# Shaping a minibinder against FlgN

An arginine stands out at this site on the flagellar protein FlgN, surrounded by acidic and nonpolar side chains from the first helix of a 63-residue minibinder. The binder's second helix lies along nonpolar patches edged with charges.

Target sequence: MRMLKEYLDKAIEALNRLIELTQMDIDDIKVAKHPEMFERVKEKEEMIEKFESHKALIDREILKIAQAKPGSSLEDLLDEEMQERLAQLRTKLEELQEINRHYARFVITVGEFYNELYEEMFPVEKDGYTGRNTKLAALIEVRV

Starting binder: MALRDFFDDDDAYDAYLDAEFDAYLDSLGDQPELRDAYRLGYRRPRDVEDDFLASFDARPRRR

All structures and binding effects here, however plausible, are computed rather than measured. Every mutation is made in the binder, and each mutant is compared with the parent sequence, the best design so far.

## 1. What does threonine in place of Glu49 do?

The mutant is predicted to bind better and becomes the parent sequence. Threonine gives up a hydrogen bond to the backbone of target Gln97 but still rests against that residue and Leu96, while binder Asp50 now bonds to Gln97. A short, uncharged side chain may suit this partly nonpolar spot.

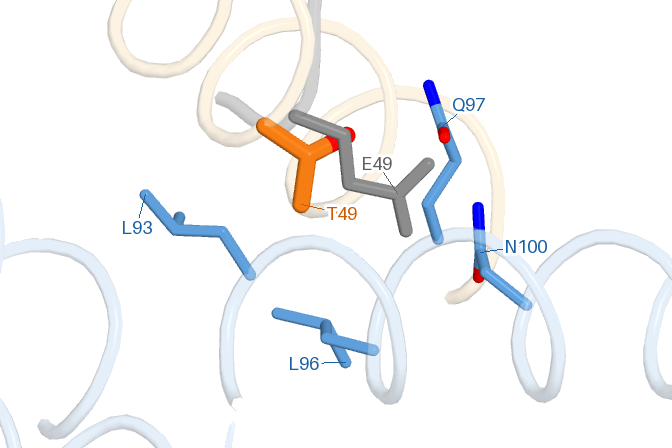
Threonine (orange) in place of Glu49 (gray), with target Leu93, Leu96, Gln97 and Asn100 (blue). In every panel, a dashed line is a polar contact in that particular model; the text follows the consensus of the predictions, so the two can differ.

## 2. What about phenylalanine in place of Glu33 and histidine in place of Gly41?

This pair scores far below the parent sequence and is dropped. Phe33 meets target Phe38, and His41 hydrogen-bonds to target Asp25 and Lys44, but packing is lost on both binder helices. The added bulk may shift the binder, though either mutation could be responsible.

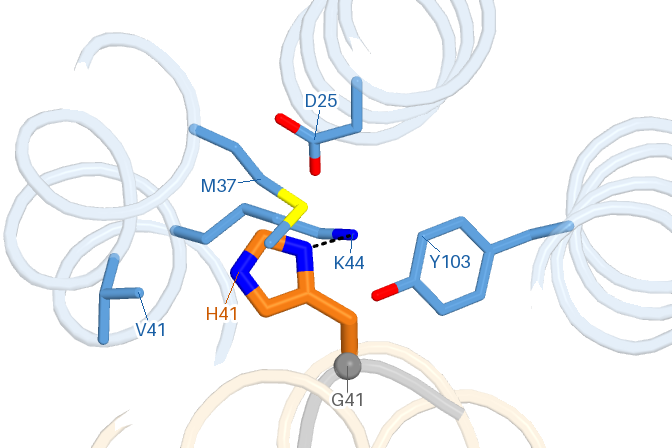
Histidine in place of Gly41, near target Asp25, Lys44 and Tyr103.

## 3. How do glutamine in place of Arg4 and leucine in place of Val48 fare?

They come out ahead in the prediction, and both are kept. Glutamine forfeits a salt bridge to target Glu98 but removes a positive charge near target Arg101. Position 48 keeps target Phe51 and trades Glu52 for Ile48. Less repulsion or better nonpolar packing could explain the gain.

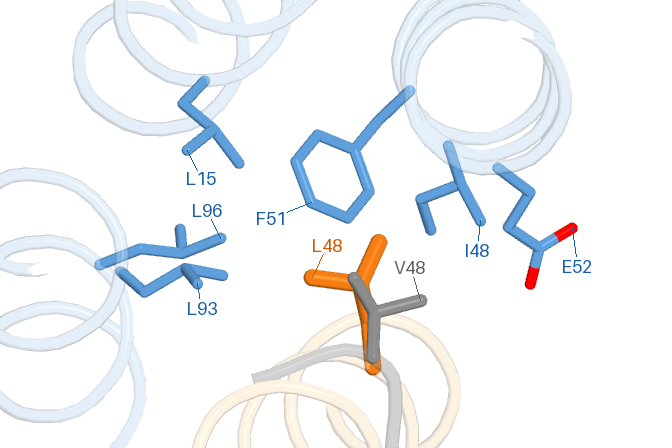
Leucine in place of Val48, near target Ile48, Phe51 and Glu52.

## 4. What follows from phenylalanine in place of Tyr13 and glutamine in place of Leu17?

The mutant outperforms the parent sequence in silico and replaces it. Either ring at position 13 lies against target Arg101. Gln17 preserves contact with target Ala104 and adds hydrogen bonds to Arg105 and the Arg101 backbone, a plausible benefit that this pair cannot isolate.

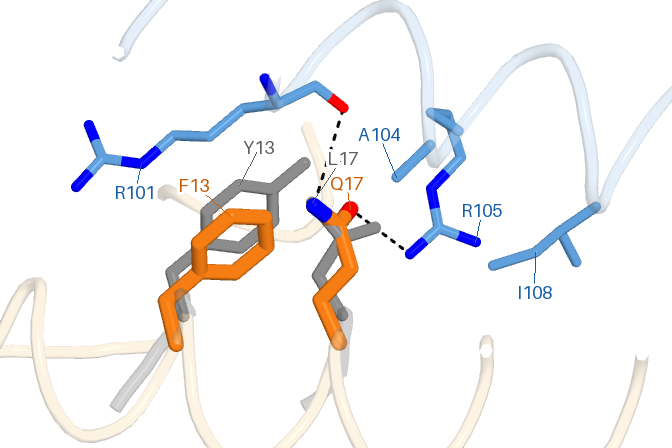
Phenylalanine in place of Tyr13 and glutamine in place of Leu17, near target Arg101, Ala104 and Arg105.

## 5. What happens with leucine in place of Gln17 and glutamate in place of Ser55?

The mutant is predicted to bind worse and is set aside. Leucine cannot make glutamine's hydrogen bonds. Glu55 forms a salt bridge with target Lys55, but nearby Asp59 on the target may offset that attraction.

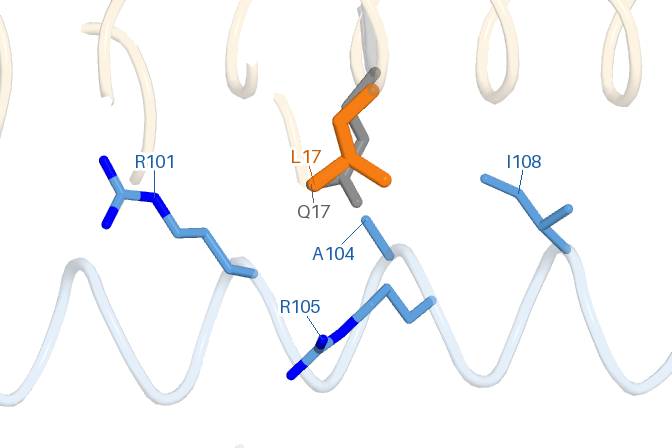
Leucine in place of Gln17, near target Arg101, Ala104 and Arg105.

## 6. How does arginine in place of Leu40 combine with glutamate in place of Ser55?

The combination scores below the parent sequence, which stays. Arg40 still touches target Val41 and pairs with Glu45, while binder Glu55 again sits near target Lys55 and Asp59. The new salt bridges may not repay the cost of drawing charges out of water.

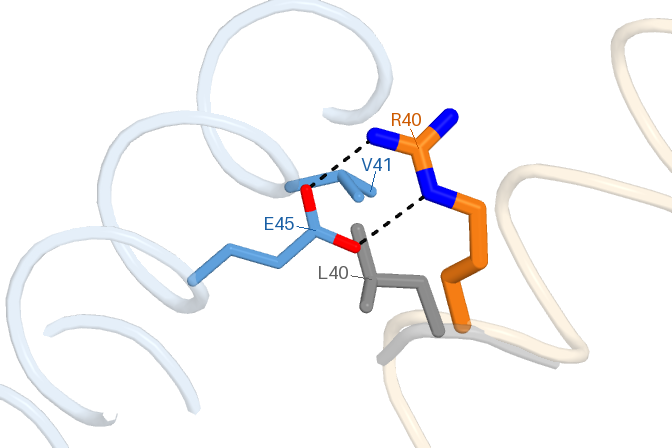
Arginine in place of Leu40, beside target Val41 and Glu45.

## 7. What comes of isoleucine in place of Gln31 and tyrosine in place of Arg44?

They come out far behind in the prediction and are discarded. Loop position 31 only grazed the target and now makes no lasting contact. Tyr44 stays against target Ile48 but loses arginine's salt bridge to Glu45, a possible cause of the drop.

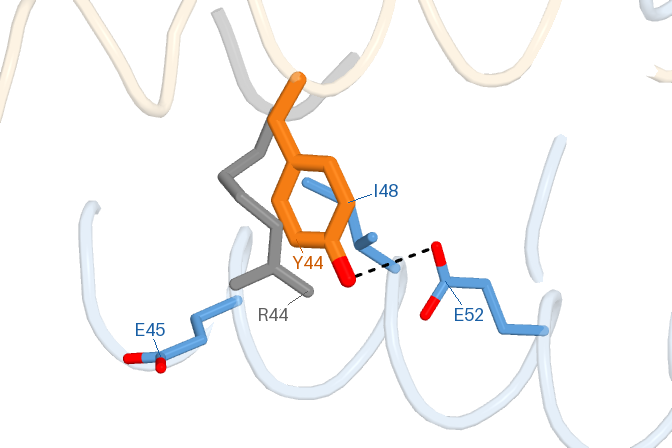
Tyrosine in place of Arg44, near target Glu45, Ile48 and Glu52.

## 8. What about threonine in place of Ser27 and serine in place of Gly41?

This mutant scores above the parent sequence and takes over. Thr27 gains a hydrogen bond to target Asn115. Ser41 keeps the backbone bond to target Lys44 and adds side-chain bonds to Asp25, Lys44 and Tyr103. A small hydroxyl group seems to fit this polar pocket, although both mutations may contribute.

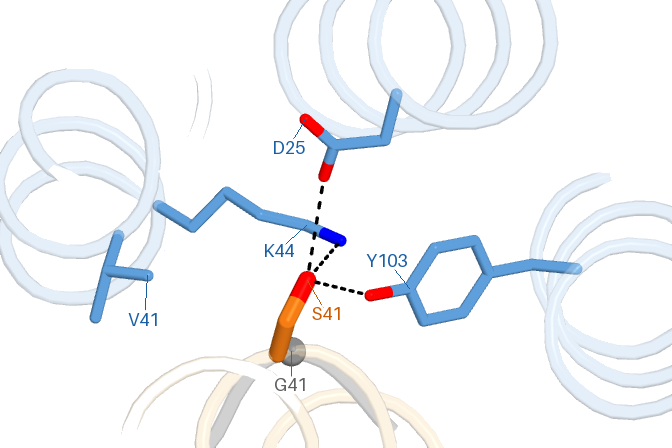
Serine in place of Gly41, among target Asp25, Lys44 and Tyr103.

## 9. How do arginine in place of Leu40 and tyrosine in place of Phe52 perform?

They underperform in silico, and neither is kept. Arg40 again pairs with target Glu45, and Tyr52 touches the same target residues as phenylalanine did: Phe51, Glu52, Lys55 and Leu93. The contacts do not explain the decline.

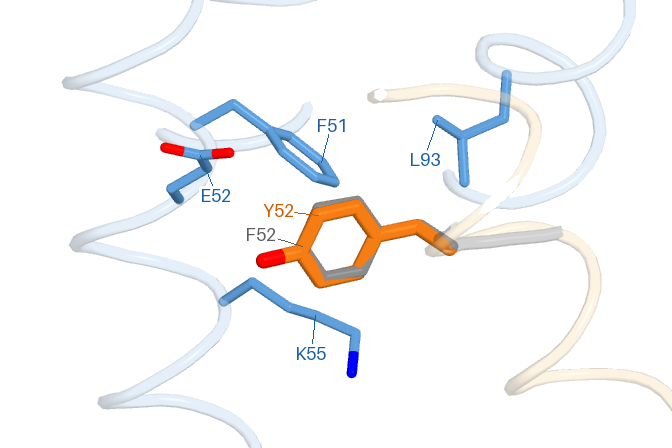
Tyrosine in place of Phe52, near target Phe51, Glu52, Lys55 and Leu93.

## 10. On this parent sequence, what do leucine in place of Gln17 and glutamate in place of Ser55 do?

The mutant is again predicted to bind worse and is dropped. Glu55 meets the same mixed charges, and position 17 loses its hydrogen bonds. Binder Glu20 also loses its salt bridge to target Arg105, and binder Thr27 its bond to target Asn115.

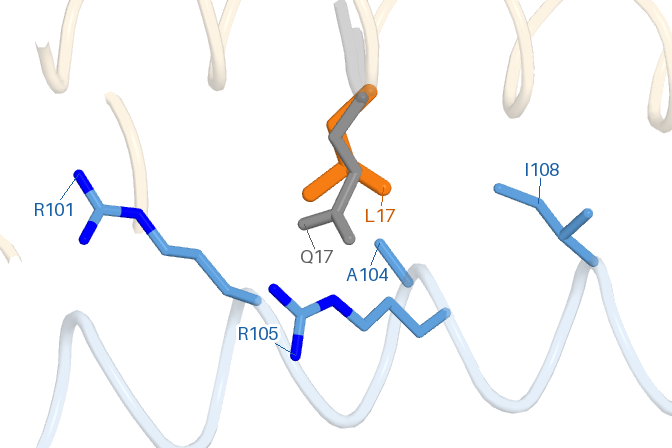
Leucine in place of Gln17, with target Arg101, Arg105 and Ile108.

## 11. What if leucine in place of Gln17 comes with leucine in place of Pro45?

The pair comes out behind in the prediction and is not retained. Leu45 reaches further, adding target Leu18 and Leu96. However, Gln17's hydrogen bonds disappear, as does the bond from binder Ser41's backbone to target Lys44. These losses may outweigh the extra packing.

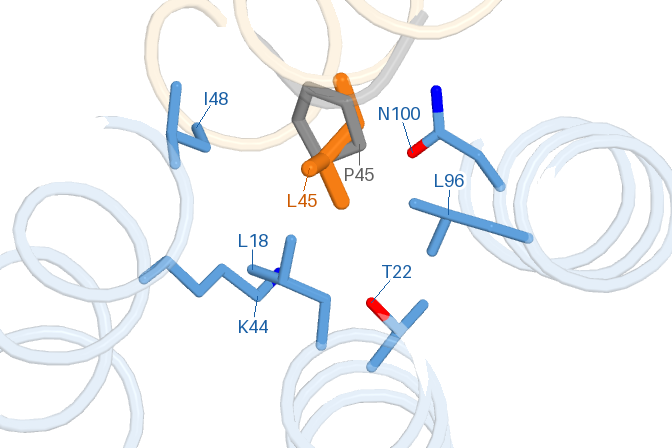
Leucine in place of Pro45, near target Leu18, Ile48, Leu96 and Asn100.

## 12. What is the effect of isoleucine in place of Asp10 and aspartate in place of Pro45?

The mutant scores far below the parent sequence and is discarded. Position 10 loses its salt bridge to target Arg101, and binder Phe13 and Gln17 also lose contacts there. Asp45 pairs with target Lys44 but leaves Ile48. Both the loosening around Arg101 and a charge in partly nonpolar surroundings could be costly.

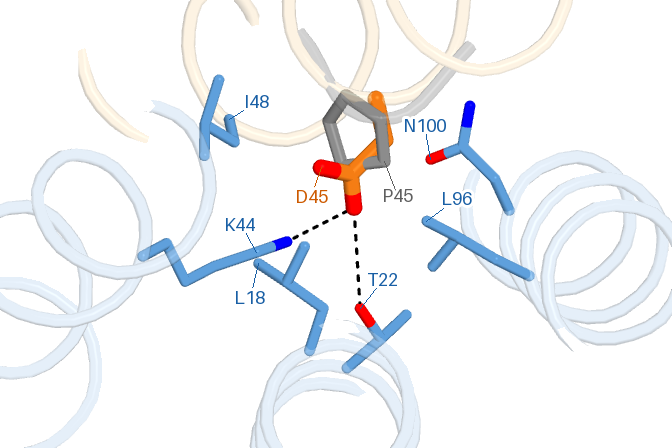
Aspartate in place of Pro45, near target Lys44, Ile48 and Asn100.

## 13. How do glutamine in place of Asp14 and proline in place of Ser41 fare?

They underperform in silico, so the parent sequence stands. At target Arg101, a hydrogen bond from Gln14 replaces a salt bridge. Pro41 retains the backbone bond to target Lys44 but has no hydroxyl for the pocket. Either loss could matter.

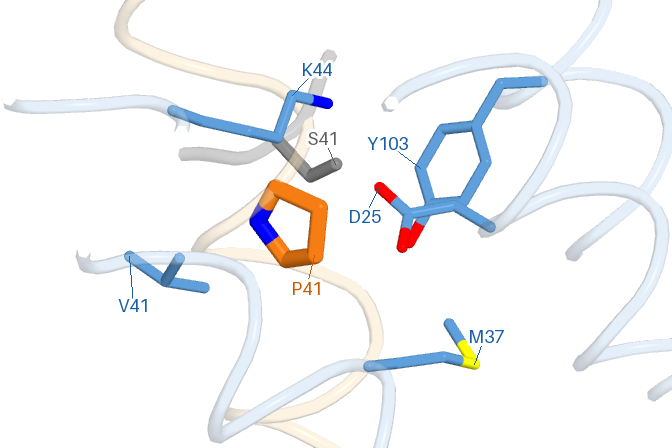
Proline in place of Ser41, near target Asp25, Val41, Lys44 and Tyr103.

## 14. What does arginine in place of Leu40 do alone?

This mutant is predicted to bind far worse and is dropped. Despite the salt bridge to target Glu45, the binder's first helix loses contacts with target Arg101 and Arg105. Every mutant carrying Arg40 has fallen behind, suggesting that leucine better suits the surface at target Val41.

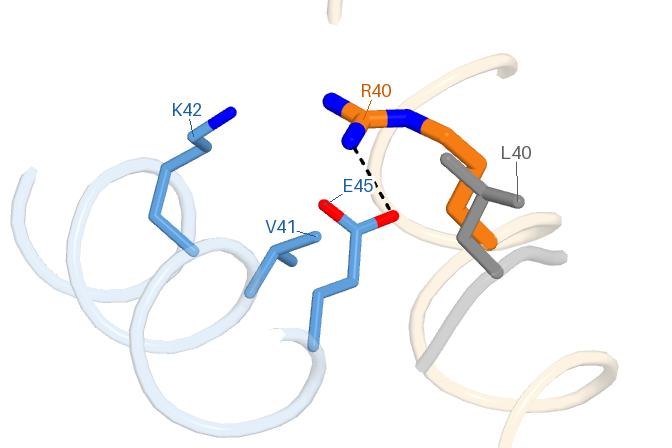
Arginine in place of Leu40, with target Val41, Lys42 and Glu45.

## 15. And leucine in place of Gln17 alone?

It scores below the parent sequence, so glutamine stays. Leucine lies against target Arg101, Ala104 and Arg105 without hydrogen bonding, and binder Glu20 loses its salt bridge to Arg105. This isolates a preference for glutamine, probably owing to its polar tip.

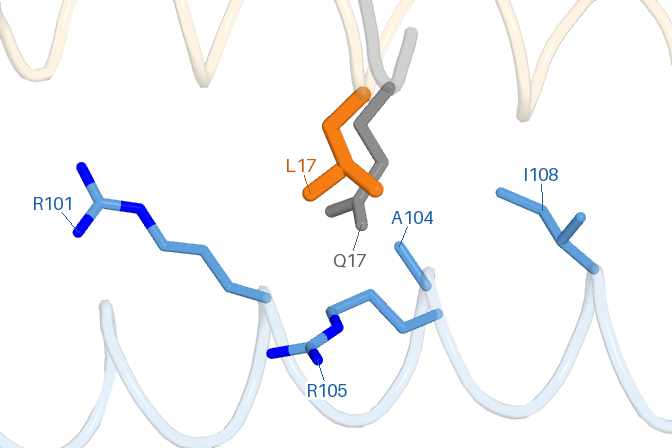
Leucine in place of Gln17, beside target Arg101, Ala104 and Arg105.

## 16. What happens with asparagine in place of Leu34 and arginine in place of Ser41?

The mutant comes out far behind in the prediction and is not kept. It cannot be placed reliably on the target, so its contacts are unknown. Leu34 had rested on target His34, and arginine may be too large for serine's pocket.

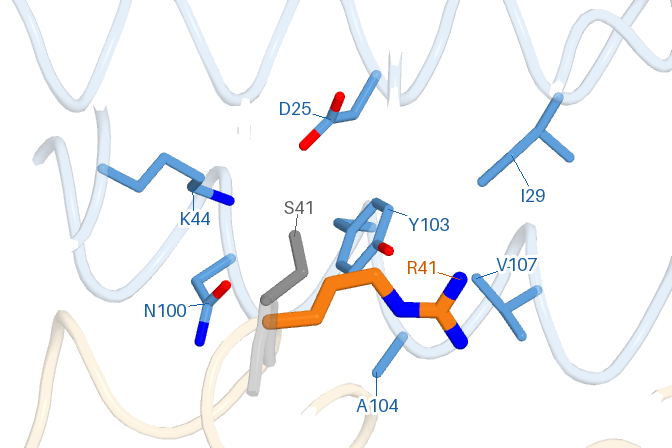
Arginine in place of Ser41, overlaid on the parent sequence's pose near target Asp25, Lys44 and Tyr103.

## What does FlgN want from a binder?

The best design is mutant 8, which scores far above the start and has a confidently predicted interface. It carries Gln4, Phe13, Gln17, Thr27, Ser41, Leu48 and Thr49.

Final binder: MALQDFFDDDDAFDAYQDAEFDAYLDTLGDQPELRDAYRLSYRRPRDLTDDFLASFDARPRRR

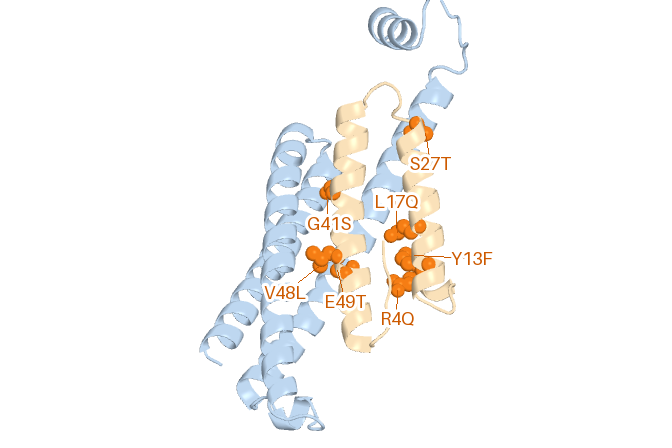
The final complex, with the target pale blue, the binder pale orange and side chains that differ from the start as orange spheres.

On the binder's first helix, the predictions favor acids at positions 10 and 14 and glutamine at 17, facing target Arg101 and Arg105. Aromatic residues at 21 and 24 cover the patch around target Val107, though neither was varied.

On the second helix, they favor leucine at 40 and threonine at 49. Paired mutations also point to serine at 41, arginine at 44 and leucine at 48. Binder Tyr42, Phe52, Leu53 and Phe56 supply further packing, and Asp57 pairs with target Arg90.

The predictions argue against arginine at 40 and leucine at 17 and, less directly, against bulk or proline at 41 and acids at 45 or 55. A new salt bridge is not enough to improve predicted binding here, particularly when contacts around the target's arginines are lost.